Client: Which surface does this minibinder cover on the Clostridium type 12 methyltransferase?

Target: MYFDYVAKEWDTPRRIERAKIISKEISRSIDNIEIKSAMEFGCGTGLISLNLVNKFKNITLIDNSEEMIQIVNKKISECDFQNIKSICDNITDMKINDTYDVIYSSMSLHHIVNVKKVLNKLYYSLNSDGVLCIVDLNEENGRFHKNEEDFNGHNGFNQQWLKEVVEEVGFKSVKSRTFYNGRKNIDGEEVPYSLFILSALKEDRGYLIEV

Starting binder: QSDDDDDDDDDDLTSSERRAMRRQNAFAQLMFEIYLAAIALANEFNQQYGSDGSDDDDDDDDDSSSSAMQQMAELMFQIMMAALRIMPRNASSQ

Modelled complex:
């Protein structure tokens, strides 16, 4: 059924456009992407990774929402992707049995209360010379999640603070920059926000390209 | 030994099988791009019939624009239908 391809509640034109921009920034942060295995946590409906699947060797998607994973699985099945799979689980609590060359997320880390605990888990889930790539909200005054009564996460991140936490975990060559400015309609008002991309190496990769 | 193929071979796949997987994944990516285009057209179609669109489109008189967008949405849908009908699902054996 062709109408099954349309996820009208979640795949809005603005989210689709933003996902293309985000996926492009993620791919620019990663060398030799075509031979690398990747994991995305907090994948939502999969818009970012499905733009990247033909670039990576393979991708594993993780989201704790059964609804999101059902939507993602439908996209994977209908398009017949061969190198991508999904797992319905909570990144905070799950046991990660595999290792990856790249781990990325978008708009997900700020929902996590104990960021350092998750970053530690990601560190040990990366292969040698692995890359962590985080896209998330710059710190804001709390208006982005104003109407979410049970929101317990962060109101975005101060980039310097996050860099320090990522470095404390053991990552090297930590870099971040703001790359996207957007607006969200909240109660009829357009609320501005911005996104950063942070990249980090598990080990110093200045040696990887040398032969 | 040169470095031209040293990292592709640890999975037991032949080079022919790897090329076939790449072609299948490229086709799947094309199907995903068609899906995204269909959503964009459907959203423009809904805005034509909705009372109060968001605002990047400042056309309040939608009759001729509405017909062109409806025709484009129908064409994109027909293209998607045709692509899906000829796409192999990798159901190999009978």

Consultant: The site in question spans helices and loops, mixing hydrophobic side chains with charged and polar ones. All structures and binding effects here are computed, not measured. Each variant is compared with the template, the best design so far.

Client: What does p.Gln29Arg + p.Asn90Arg do to the binder?

Consultant: Gln29 sits in helix 1 and Asn90 in a loop; their contacts are unknown because the starting binder cannot be placed reliably. The pair is predicted to be neutral, and placement stays uncertain.

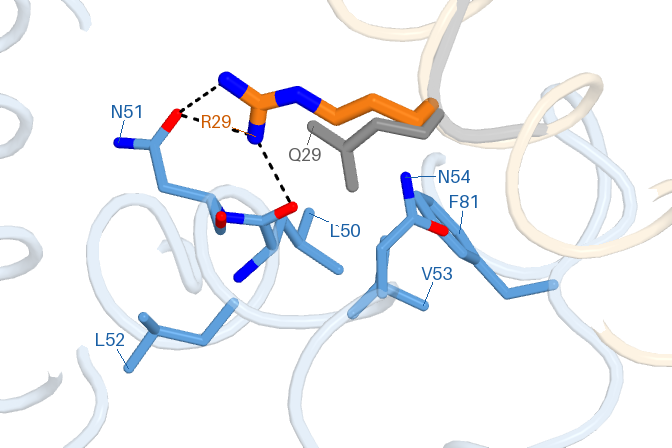
Swap p.Gln29Arg, old side chain gray and new orange, with target residues including Leu50, Asn51, Asn54 and Phe81 in blue. Here and below, any dashes link polar atoms that lie close in one sampled model; only those that persist from model to model count as bonds in the text.

Client: And p.Asn25Lys + p.Asn43Asp?

Consultant: Both asparagines lie in helix 1, without assignable partners. This variant is expected to help and becomes the template. A defined pose emerges, with a backbone hydrogen bond between Lys25 and target Asn54, and Asp43 against target Pro13. These may anchor the helix at separate points, though neither swap can be credited alone.

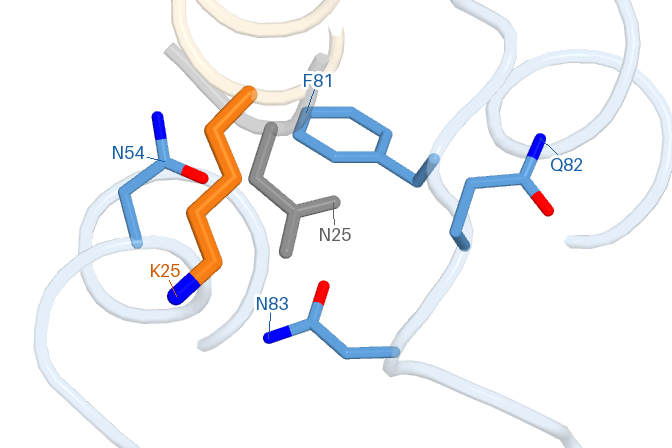
Swap p.Asn25Lys with target Asn54, Phe81, Gln82 and Asn83.

Client: What about p.Asp58Ser?

Consultant: This loop aspartate has no lasting target contact. No change in binding is predicted. The pose moves, but serine finds no partner either.

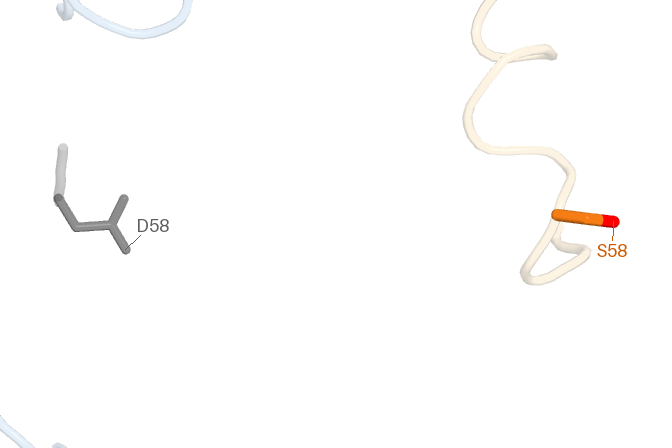
Swap p.Asp58Ser, old binder overlaid on the new pose, with no target residue nearby.

Client: How does p.Ala28Pro + p.Phe32Met fare?

Consultant: Both helix 1 residues touch target Phe81, and Phe32 also meets target Leu50 and Asn51. The variant is predicted to impair binding severely. No reliable pose remains; proline may distort the helix, methionine may poorly replace the aromatic ring, or both.

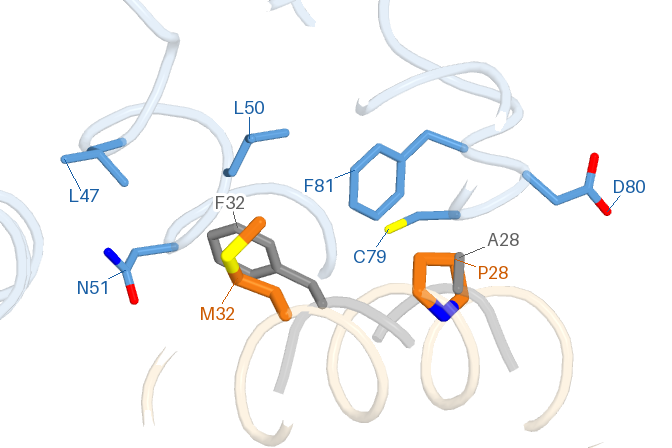
Swaps p.Ala28Pro + p.Phe32Met with target Leu47, Leu50, Asn51 and Phe81.

Client: And p.Met31Arg?

Consultant: Met31, in helix 1, rests against target Cys79. The swap is predicted to improve binding and joins the template. Arginine keeps that contact and hydrogen-bonds to the cysteine's backbone, a plausible source of the gain. As the pose adjusts, binder Ala73 reaches target Phe3 and binder Glu74 leaves target Asp4.

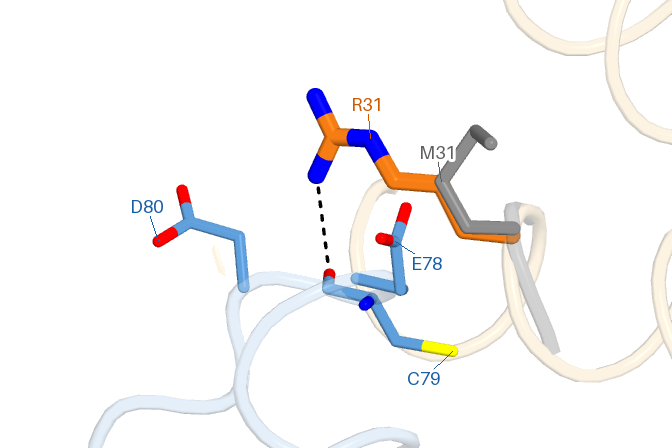
Swap p.Met31Arg with target Glu78, Cys79 and Asp80.

Client: What of p.Ala28Val + p.Tyr35Asn + p.Asp62Glu + p.Met69Phe?

Consultant: Ala28 meets target Phe81. Tyr35, further along helix 1, touches target Phe3 and Lys75 and hydrogen-bonds to target Asp11. The other two, in helix 2, lack steady partners. This combination is expected to hurt greatly. The binder loses its defined placement, perhaps because asparagine lacks tyrosine's reach or branched valine fits poorly.

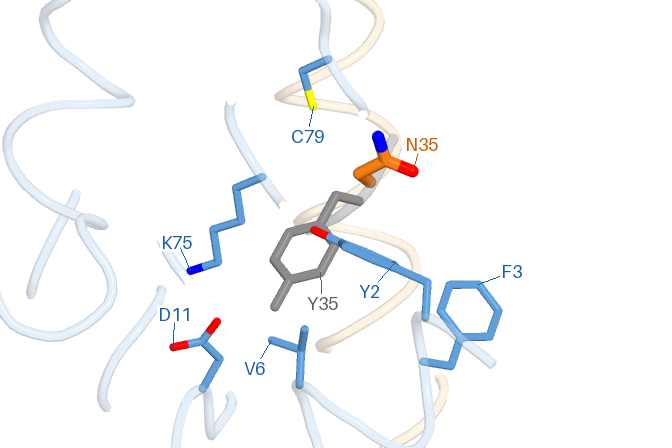
Swap p.Tyr35Asn with target Phe3, Asp11 and Lys75.

Client: What happens with p.Ala73Met?

Consultant: Ala73, in helix 2, touches target Phe3. The swap is predicted to be neutral. Methionine meets the same ring, while binder Gln24 loses a hydrogen bond to target Asp80 and binder Gln70 stops packing against target Asp4. Extra bulk apparently brings no net benefit.

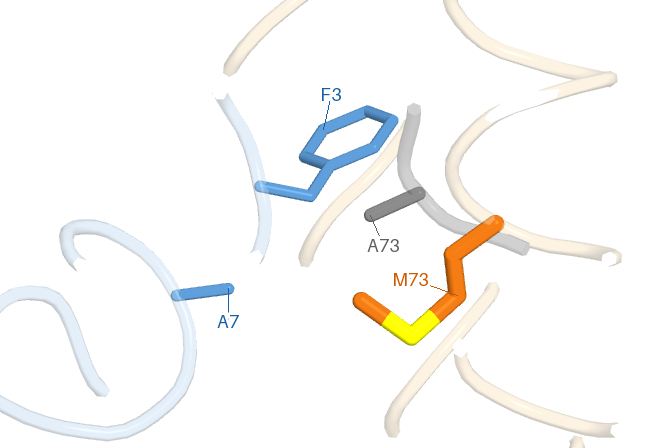
Swap p.Ala73Met with target Phe3 and Ala7.

Client: And p.Gln24Arg + p.Met69Arg + p.Glu74Gly + p.Phe77His?

Consultant: Gln24, in helix 1, hydrogen-bonds to target Asp80 and touches target Gln82. In helix 2, Met69 is free, Glu74 bonds to the backbone of target Met1, and both Glu74 and Phe77 touch target Phe3. Predicted binding stays about level. In a shifted pose, Arg24 forms a salt bridge with target Asp80, but Arg69 approaches the similarly charged target Lys8, and Gly74 and His77 disengage. Gains and losses may cancel.

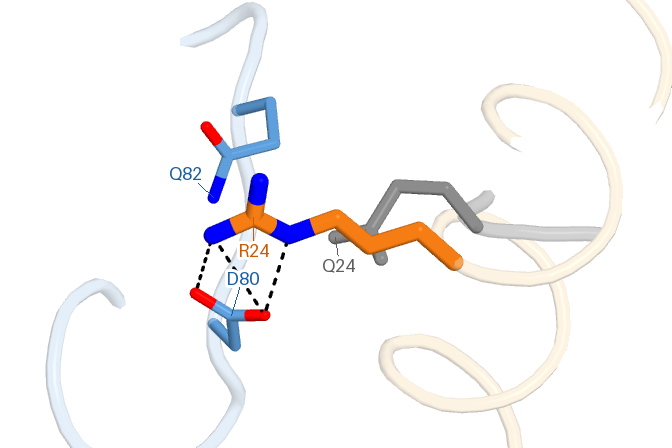
Swap p.Gln24Arg with target Asp80 and Gln82.

Client: How about p.Thr14Ser + p.Ala40Phe?

Consultant: Neither loop residue Thr14 nor Ala40 in helix 1 consistently reaches the target. The pair is expected neither to help nor to hurt. Phe40 covers target Pro13, Ile16 and Glu17, while binder Gln70 loses its packing with target Asp4, possibly offsetting that gain.

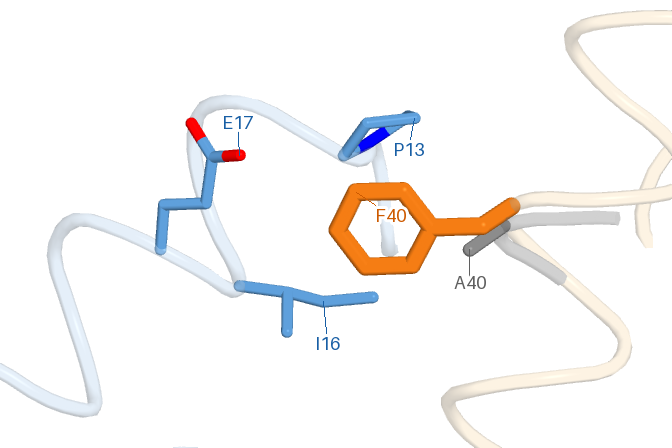
Swap p.Ala40Phe with target Pro13, Ile16 and Glu17.

Client: And p.Asp12Pro + p.Gln29Lys?

Consultant: Loop residue Asp12 has no partner, and Gln29 only grazes target Leu50, Asn51, Asn54 and Phe81. The predicted effect is neutral. Lys29 settles against both asparagines, apparently adding little, and Pro12 stays unengaged.

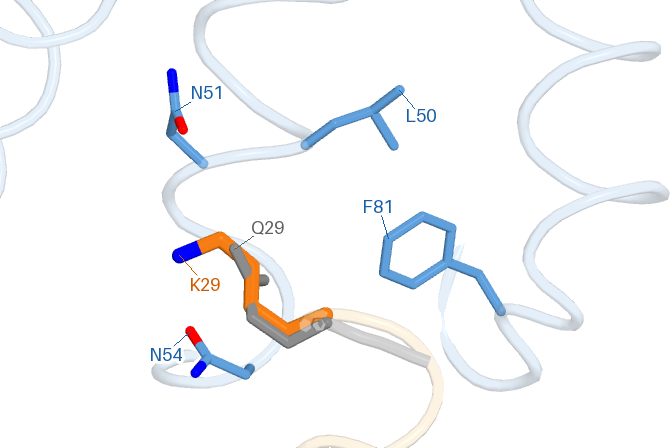
Swap p.Gln29Lys with target Leu50, Asn51, Asn54 and Phe81.

Client: What about p.Gln29Lys + p.Ala40Phe + p.Asp57Lys + p.Gln70His?

Consultant: Gln29 skims the target, Ala40 and loop residue Asp57 are free, and Gln70 in helix 2 hydrogen-bonds to the backbone of target Asp4. The set is predicted to be beneficial, and all four swaps enter the template.

His70 now lies against target Trp10, and Phe40 against target Pro13, Ile16 and Glu17; the lysines make little or no contact. The pose shifts, bringing binder Ile39 onto target Asp11 and Thr12, though packing with target Phe3 is lost and binder Glu74 nears the similarly charged target Glu78. Better packing may explain the gain, but no swap is isolated, and both p.Gln29Lys and p.Ala40Phe also occur in neutral variants.

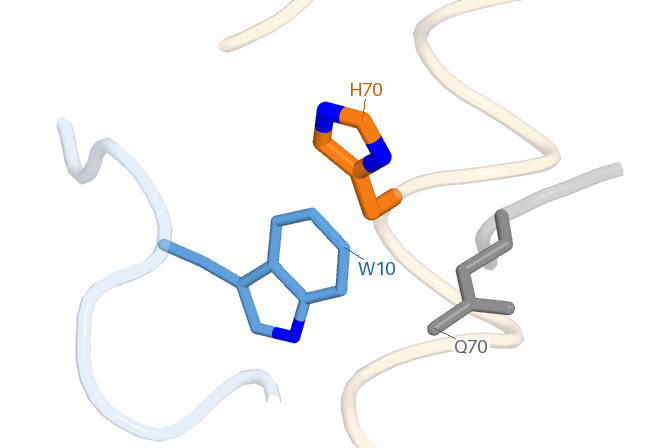
Swap p.Gln70His with target Trp10, the old binder overlaid on the new pose.

Client: How does p.Ala28Ile + p.Leu36Asn fare?

Consultant: In helix 1, Ala28 touches target Phe81 and Leu36 touches target Ile16. The pair is predicted to be strongly deleterious. Both replacements keep those partners, but the pose moves, pulling binder Gln24 from target Asp80 and Gln82, and binder Phe32 from target Cys79. Isoleucine may be too bulky, or asparagine too polar for its hydrophobic neighbor.

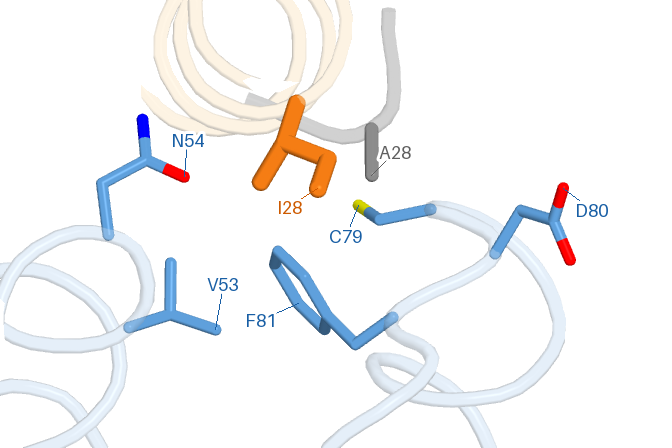
Swap p.Ala28Ile with target Asn54, Cys79, Asp80 and Phe81.

Client: And p.Gln48Tyr + p.Ser54Gly?

Consultant: Gln48 in helix 1 and Ser54 in a loop lack steady contacts. Binding is expected to stay much the same. Binder Ile39 picks up target Pro13, but both replacements remain outside the interface, which probably limits their influence.

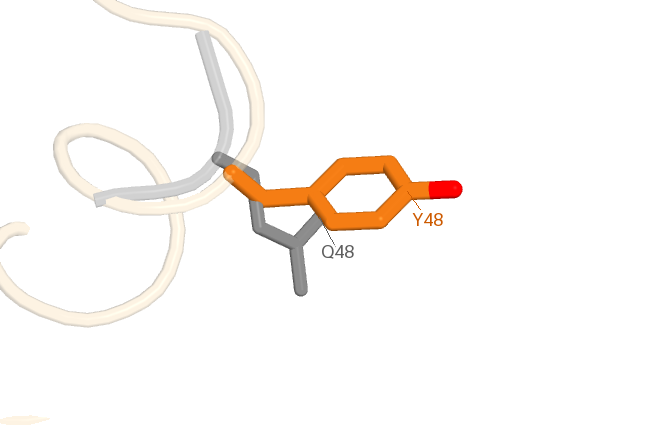
Swap p.Gln48Tyr, with no target residue close enough to draw.

Client: What does p.Ser2Asp + p.Asp61Gln do?

Consultant: Both are loop residues without target partners. This variant is predicted to be neutral. Neither replacement engages; a pose shift brings binder Ile39 to target Pro13 and lets binder His70 bond to the backbone of target Asp11, without evident benefit.

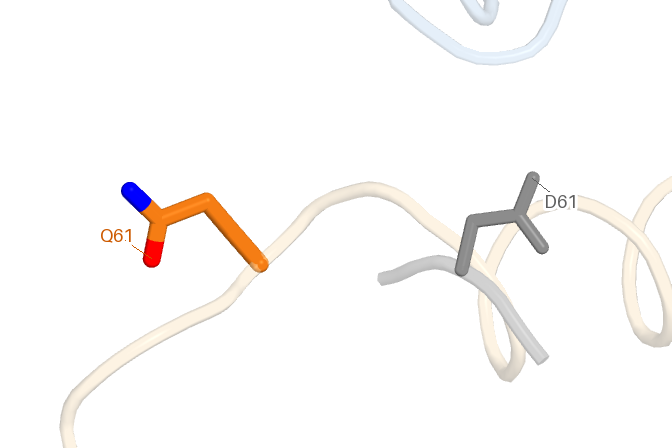
Swap p.Asp61Gln, old binder overlaid on the new pose, with no target residue nearby.

Client: And p.Asp63Val?

Consultant: Asp63, in helix 2, makes no persistent contact. The swap is predicted to impair binding. Valine only brushes target Tyr5, yet the binder shifts: His70 leaves target Trp10, Ile39 leaves target Thr12, and Lys25 and Lys29 rearrange their contacts. Local contacts don't explain the loss, so it may be indirect.

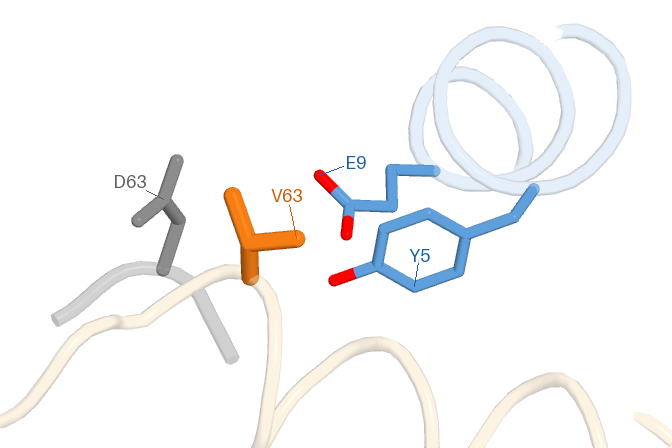
Swap p.Asp63Val with target Tyr5 and Glu9, the old binder overlaid on the new pose.

Client: Which design comes out best?

Consultant: The template carrying p.Asn25Lys + p.Gln29Lys + p.Met31Arg + p.Ala40Phe + p.Asn43Asp + p.Asp57Lys + p.Gln70His. It is predicted to bind far better than the start, with moderate confidence in its interface.

Final binder: QSDDDDDDDDDDLTSSERRAMRRQKAFAKLRFEIYLAAIFLADEFNQQYGSDGSDDKDDDDDDSSSSAMHQMAELMFQIMMAALRIMPRNASSQ

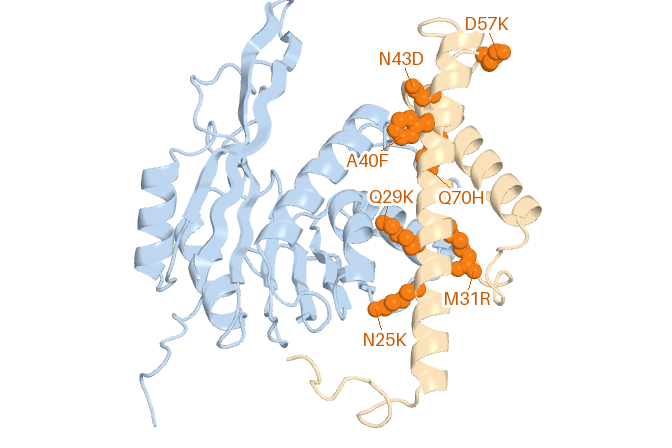
The final complex, target pale blue and binder pale orange, with side chains changed from the start as orange spheres.

Client: So what does this target want?

Consultant: The predictions favor an interface carried mainly by helix 1. Its hydrophobic face puts small Ala28 against target Phe81, aromatic Phe32 among target Leu47, Leu50 and Phe81, and Leu36, Ile39 and Phe40 around target Ile16. Long polar side chains border it: Gln24 and Arg31 bond to the backbone of target Asp80 and Cys79, respectively, and Tyr35 to target Asp11. Lys25 and Asp43 are favored as a pair. Helix 2 seems more tolerant, contributing the His70 ring at target Trp10 and a salt bridge from binder Glu74 to target Lys74.

The predictions disfavor valine at binder position 63. They also caution against proline or branched residues at 28 and against giving up Phe32, Tyr35 or Leu36, although those swaps only appear in combinations, so blame remains uncertain. Added contacts alone do not guarantee better predicted binding.